# Reading the interface of a minibinder against an AbiEii/AbiGii toxin

The target is a nucleotidyl transferase AbiEii/AbiGii toxin family protein from Clostridia: MTWKVLFDRALEVIDAAAIPAGEWTFGGGSALAFRFNHRVSRDVDIFLTDAQLLLLATPRLNTGIAERVSDYEEAASSLKLFFPEGQVDFIVAPHLTKDYFTEEVVCGRRVRVETPVEIVIKKLFYRAEFLKVRDIVDVATVFKHQPEVLLGVASGLLGSRLRSIEWKWSRLEPKYRTEVEELEVQDADLKENTPVLFATFLERLAARIRSSPPPQHRSYSQ

The starting design is an 83-residue minibinder: RRRRFFNADDDDAELEALSEEELIALMKELKKRYAAARAAGDSAGALELLKQLFRVLRVYLRRFGRYFRLDADGNFTVVEARR

Predicted starting complex, target first:
Amino acid sequence: MTWKVLFDRALEVIDAAAIPAGEWTFGGGSALAFRFNHRVSRDVDIFLTDAQLLLLATPRLNTGIAERVSDYEEAASSLKLFFPEGQVDFIVAPHLTKDYFTEEVVCGRRVRVETPVEIVIKKLFYRAEFLKVRDIVDVATVFKHQPEVLLGVASGLLGSRLRSIEWKWSRLEPKYRTEVEELEVQDADLKENTPVLFATFLERLAARIRSSPPPQHRSYSQ
Amino acid sequence: RRRRFFNADDDDAELEALSEEELIALMKELKKRYAAARAAGDSAGALELLKQLFRVLRVYLRRFGRYFRLDADGNFTVVEARR
């Protein structure tokens, strides 16, 4: 599993940048794979609370980190660091759920690991029009294990995104069988059932959104 | 001895020895010098000063659990780090 060595590189960067433990979480596909081992994941995603913290880590302003990386890409709300082992992404994005992490031991260090629901809600909220087949597998995994928690949170947050998610799914579903073979999904039943799980998730999400009361006015379909 | 205070190995020991007030004064001076280098068109000097400023900011954050955010006008505001 390649992300564990890369996670050690991420910890070295966090320490060299002096980023405090309370200002970051381990998220994304590798954090989900840490929890479920549902597919191979190769990148490490670190979420930060404040864009200023990227400036502490950027090789442009941190010689100790510059000496460790092969290359980097810097943007206003993200920093991507390239190592021989792979890439570590530092991403500034607000968390979307109330209890969005648990403390876990990862590679010998106690760290804040995002919850399954936080991980997939951020994918759905921020990348609706750009979802990939691996994201569909991730959502299906969380829906399989925590269907009511995921639906409860999603119905409160994804109303403005549902149409975009449905549109993207209509584009991905015909290609799923081919593209899922490029992933290393560890569970054959998950690989087979993901399209049905994801379609069921969207159907139930749509139903909950339609039944949710609007401010001051309700639709008649409650 | 080198003319600059901020050689990586030796300057970290010196930064660790400074009081909080001395570190704040150093950060303000580095910001002032950075602005002057920018106004003079000295891009290489400005970059070096900015590197030194963020080095001091990282030491300050590690020692005192606080960091400074640059606002749109280039002024520092203090932010308490989350635990």

The site on the target combines hydrophobic residues (Pro20, Leu53, Leu55, Leu56 and Leu61) with acidic Glu23 and Asp50, basic Arg60 and Arg112, and polar Thr49, Gln52 and Asn62. All structures and outcomes here come from computation, with effects judged by scoring modelled interfaces rather than by experiment.

Each candidate makes substitutions in the parent, meaning the best binder design up to that point.

## 1. L57F+V78L+R83Q

How does the starting design respond to L57F+V78L+R83Q?

The candidate outperforms it in silico and becomes the parent. The starting design cannot be placed reliably on the target. Now the backbone of binder Gln83 hydrogen-bonds to target Arg112, and Phe57, in binder helix 3, grazes target Leu56. Leu78, in binder strand 2, makes no lasting contact. The substitutions arrive together, so none can be credited alone.

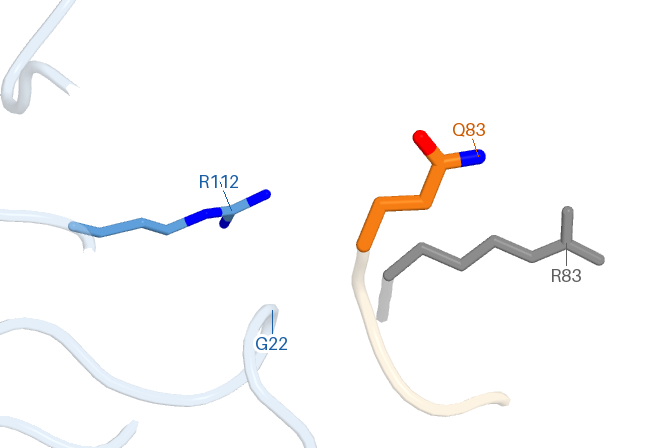
R83Q is shown with the old side chain in gray, the new one in orange, and target Gly22 and Arg112 in blue. Dashes in these pictures mark polar contacts in a single prediction; the text follows the consensus of the predictions, so the two can differ.

## 2. R58F

What does R58F do in helix 3?

It is predicted to be severely damaging. In the parent, Arg58 lies against target Ala17, Leu56 and Asn62 and hydrogen-bonds to the backbone of target Leu56 and Leu61. A phenylalanine side chain cannot donate those bonds, which may explain why no dependable binding mode remains.

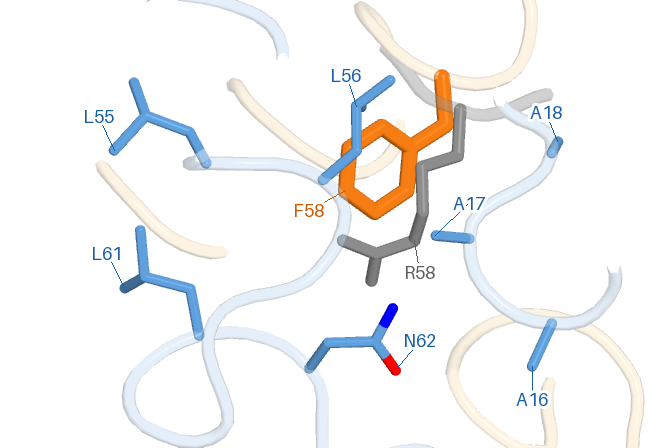
R58F is shown with target residues including Ala17, Leu56, Leu61 and Asn62.

## 3. R58K+R69V

How does the binder fare with R58K+R69V?

It is far inferior by the score, and its placement becomes uncertain. Besides changing Arg58, it removes Arg69 from strand 1, which forms a salt bridge with target Asp50 and touches target Gln52. Valine has no charge, while lysine keeps the charge but lacks arginine's branched array of hydrogen-bond donors. Either loss could be responsible.

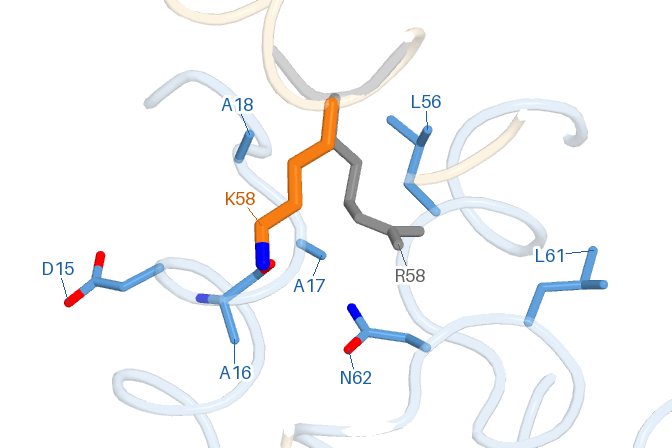
R58K is overlaid on the parent's pose, with target residues including Ala17, Leu56, Leu61 and Asn62.

## 4. F6V

What follows from F6V, in a binder loop?

The substitution is predicted to be tolerated, with no clear gain, so the parent stays. Neither phenylalanine nor the smaller valine holds a consistent contact with the target, suggesting that the ring contributes little to the interface.

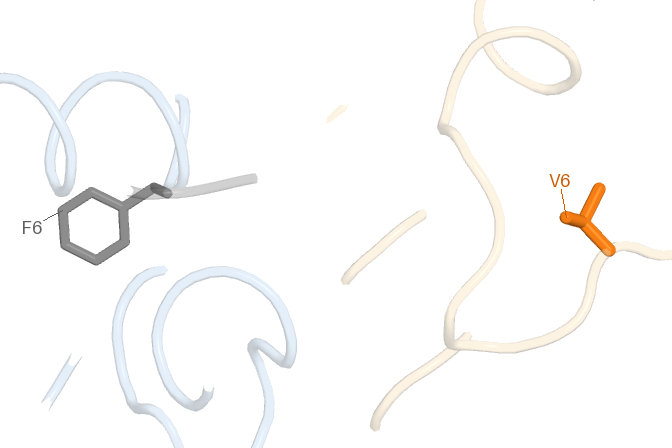
F6V is shown with the parent overlaid on the new pose and no target residue close enough to draw.

## 5. F6N+R58S

Where does F6N+R58S stand against the parent?

It underperforms in silico and yields no trustworthy docking arrangement. Binder Phe6 has no regular contact to lose, whereas serine is probably too short to reach the target backbone as Arg58 does. That makes R58S the likelier cause, although it is not tested alone.

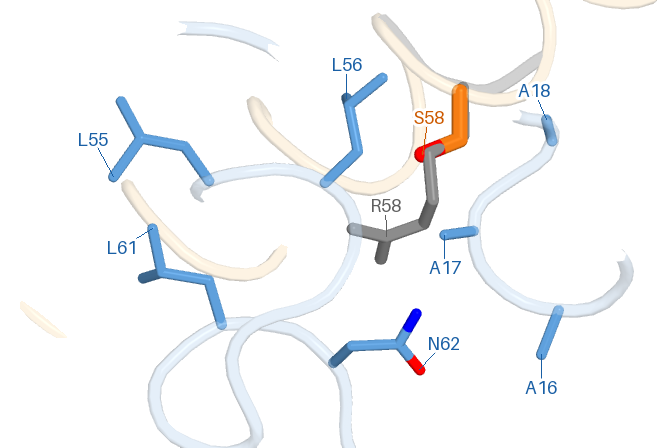
R58S is overlaid on the parent's pose, with target residues including Ala17, Leu56, Leu61 and Asn62.

## 6. L50K+R69Y

What is the effect of L50K+R69Y?

This candidate is predicted to bind much more weakly, and its position on the target is unresolved. Leu50, in the parent's helix 3, rests against target Leu61; lysine there could bring positive charge near target Arg60. Tyrosine, meanwhile, cannot reproduce the salt bridge from binder Arg69 to target Asp50. Both substitutions may contribute.

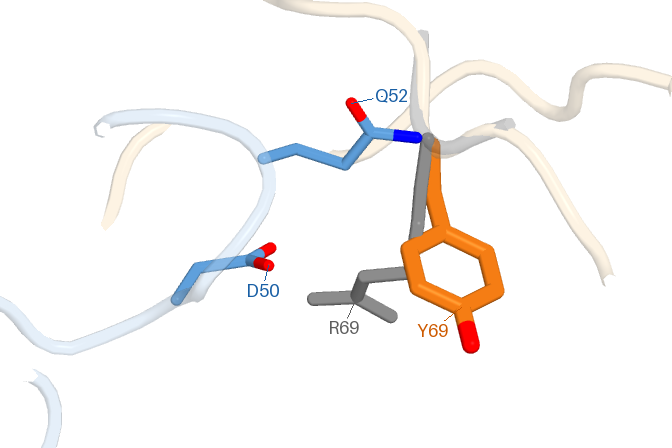
R69Y is overlaid on the parent's pose beside target Asp50 and Gln52.

## 7. F6L

How does F6L compare with the parent?

The two are about level by the score, and the parent is retained. Leucine keeps this loop position hydrophobic without a ring and, like phenylalanine, forms no persistent contact with the target.

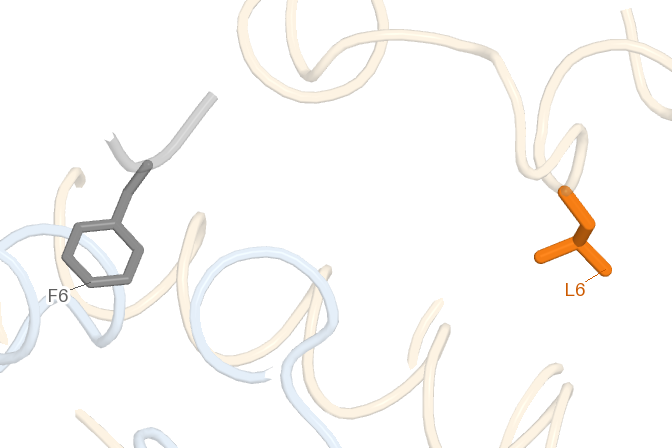
F6L is shown with the parent overlaid on the new pose and no target residue within drawing range.

## 8. F6E

What happens when F6E introduces a negative charge?

Predicted binding is essentially unchanged, so the binder keeps Phe6. Glutamate finds no stable partner on the target either. With aromatic, aliphatic and acidic side chains all faring alike, this position appears permissive.

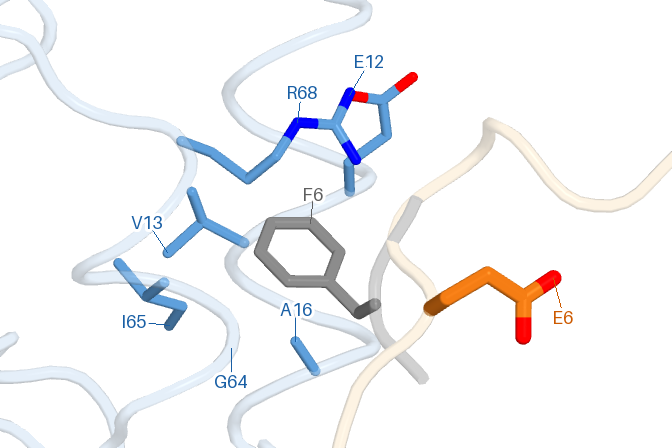
F6E is shown with target residues including Glu12, Val13, Ile65 and Arg68.

## 9. F5H+R69Y

What comes of F5H+R69Y?

The pair underperforms badly in silico, leaving no reliable model of the complex. Binder Phe5 is a loop residue without a sustained target contact, so losing the bridge from binder Arg69 to target Asp50 is the more plausible cause. Every replacement of Arg69 so far accompanies a large decline, though always alongside another substitution.

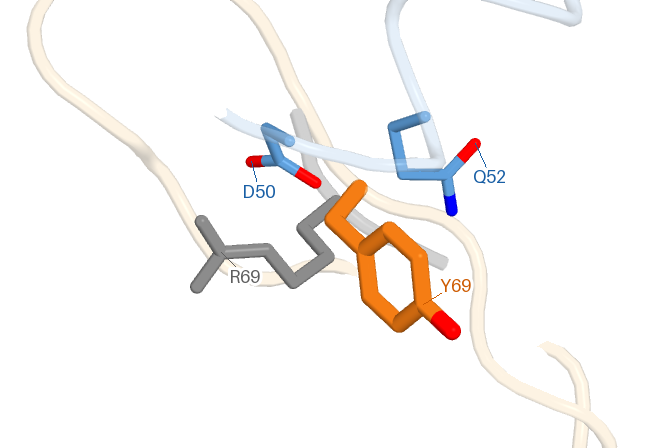
R69Y is laid onto the parent's pose, with target Asp50 and Gln52 drawn.

## 10. D11S

How does the loop substitution D11S turn out?

It is predicted to be advantageous and is carried into the new parent. Neither aspartate nor serine steadily touches the target, so the contacts do not explain the gain.

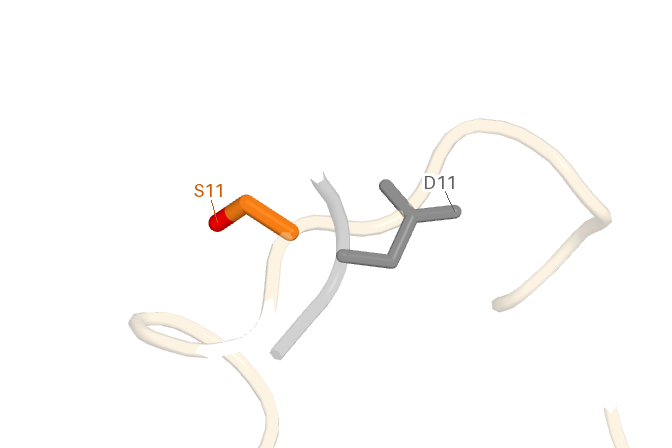
D11S is shown with no target residue near enough to draw.

## 11. R38K+L50E

What does R38K+L50E do across helices 2 and 3?

The result is inferior by the score, and neither substitution is kept. Binder position 38 has no regular target contact before or after. Binder Glu50 lies against target Leu61 as leucine does, with no salt bridge. An unpaired charge beside a hydrophobic residue may be costly, but an effect of R38K cannot be excluded.

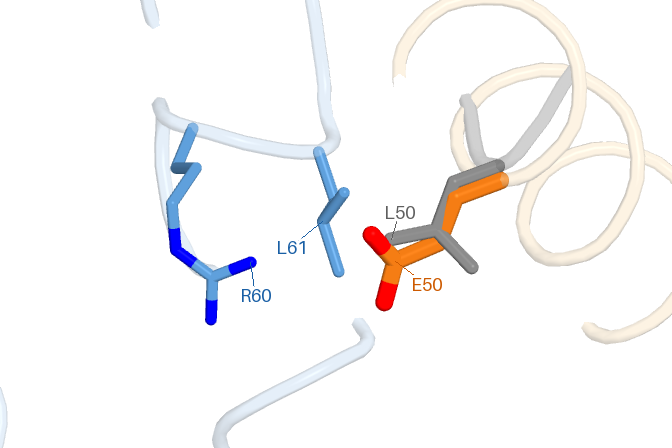
L50E is shown with target Arg60 and Leu61.

## 12. Y67W+R82H

How does Y67W+R82H affect the design?

The candidate is predicted to bind more weakly. In binder strand 1, Trp67 preserves tyrosine's packing against target Asp50 and Leu53 but loses its hydrogen bond to Asp50. In the binder's tail, His82 retains contact with target Gly22 and a backbone hydrogen bond to Glu23, but loses arginine's packing against target Glu23 and Thr49. Either loss might account for the decline.

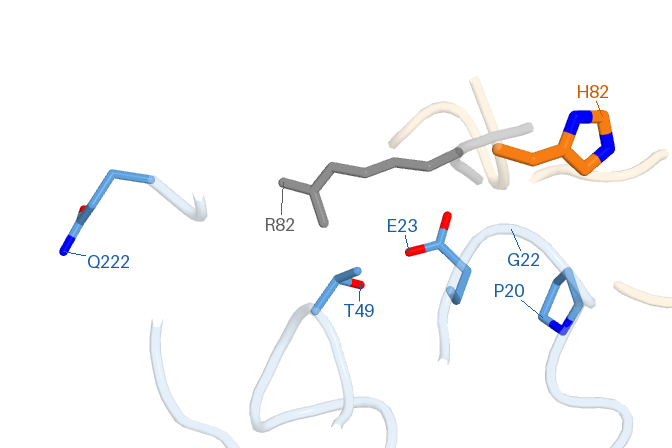
R82H is shown with target residues including Pro20, Gly22, Glu23 and Thr49.

## 13. M27Q+L50E

What does M27Q+L50E do across helices 2 and 3?

This pair is superior by the score and becomes the parent. Binder position 27 makes no lasting target contact in either form. Binder Glu50 keeps the contact with target Leu61 and this time forms a salt bridge with target Arg60.

Other contacts shift too. Binder Phe54 gains packing against target Asn62, and binder Phe57 against target Gln52 and Leu56. Binder Lys51 leaves target Leu61, while binder Arg58 loses target Ala17 and its hydrogen bond to the Leu56 backbone. Since L50E also appears in candidate 11, glutamate may help only when its charge is paired; the share due to M27Q is unknown.

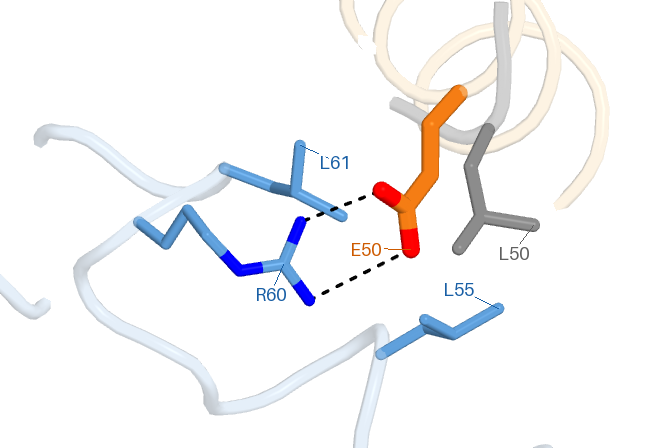
L50E is shown with the parent overlaid on the new pose, beside target Leu55, Arg60 and Leu61.

## 14. F54Y+L61I+Q83M

What is the outcome of F54Y+L61I+Q83M?

The combination is predicted to be damaging. In helix 3, binder Tyr54 keeps phenylalanine's contacts with target Leu55, Leu56, Leu61 and Asn62 and adds a hydrogen bond to Asn62. However, binder Ile61 holds target Pro20 while losing Leu56, and binder Met83 trades the backbone hydrogen bond to target Arg112 for packing against Pro20.

Elsewhere, binder Arg58 and Tyr67 gain contact with target Leu56 and Gln52, respectively. Binder Arg69 loses a hydrogen bond to target Thr49, and binder Ala81 leaves target Pro20. The losses seem to outweigh the gains, but no single substitution can be blamed.

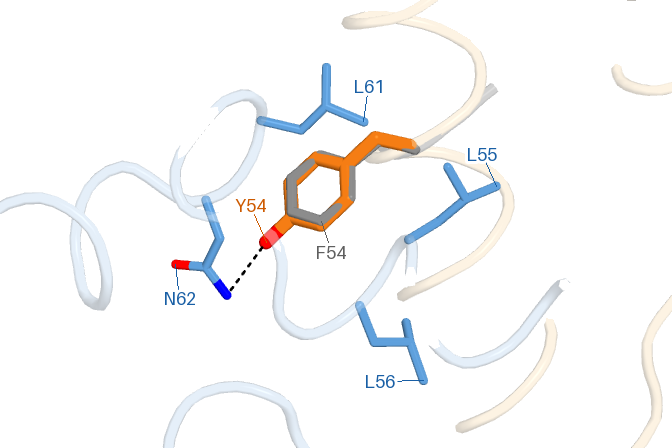
F54Y is shown with target Leu55, Leu56, Leu61 and Asn62.

## 15. G45R+E48A

How does the design respond to G45R+E48A in helix 3?

It is predicted to bind more tightly, and both substitutions are kept. Neither position consistently contacts the target before or after, so the contacts offer no explanation. Replacing glycine and introducing alanine might stabilize the helix, and the more positive net charge could also matter.

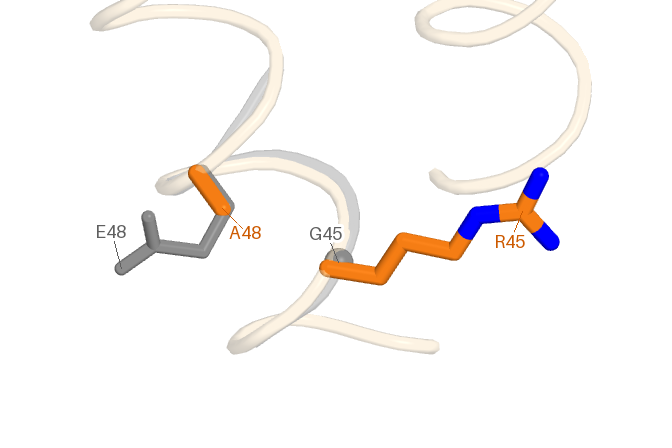
G45R+E48A is shown with no target residue close enough to draw.

## What the target wants from a binder

The best design overall greatly outperforms the start in silico and carries D11S+M27Q+G45R+E48A+L50E+L57F+V78L+R83Q: RRRRFFNADDSDAELEALSEEELIALQKELKKRYAAARAAGDSARALALEKQLFRVFRVYLRRFGRYFRLDADGNFTLVEARQ

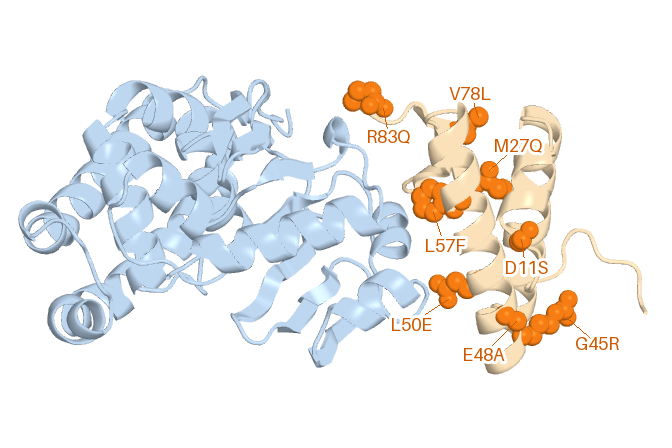
The final complex shows the target in pale blue and the binder in pale orange, with side chains that differ from the start as orange spheres.

The predictions favor a hydrophobic face on helix 3, where binder Phe54, Phe57 and Leu61 together cover target Pro20, Leu55, Leu56 and Leu61. At its edge, an acidic residue at binder position 50 appears suitable when it can pair with target Arg60.

On strand 1, they favor hydrogen-bond donors and positive charge facing the target's acids. In the final model, binder Tyr67 hydrogen-bonds to target Glu23 and lies against Asp50, Gln52 and Leu53, while binder Arg69 forms salt bridges with target Glu23 and Asp50. In the binder's tail, Ala81 touches target Pro20, and backbone hydrogen bonds link Arg82 to target Gly22 and Glu23, and Gln83 to target Arg112.

The predictions argue for keeping binder Arg58, although its replacements are tested before the contacts shift and it is not among the final interface contacts. They also discourage replacing Arg69, placing lysine at position 50, and using Y67W+R82H or F54Y+L61I+Q83M, all on evidence from combined substitutions. Binder position 6 accepts varied chemistry, while D11S and G45R+E48A show that predicted gains can also come from positions with no steady hold on the target.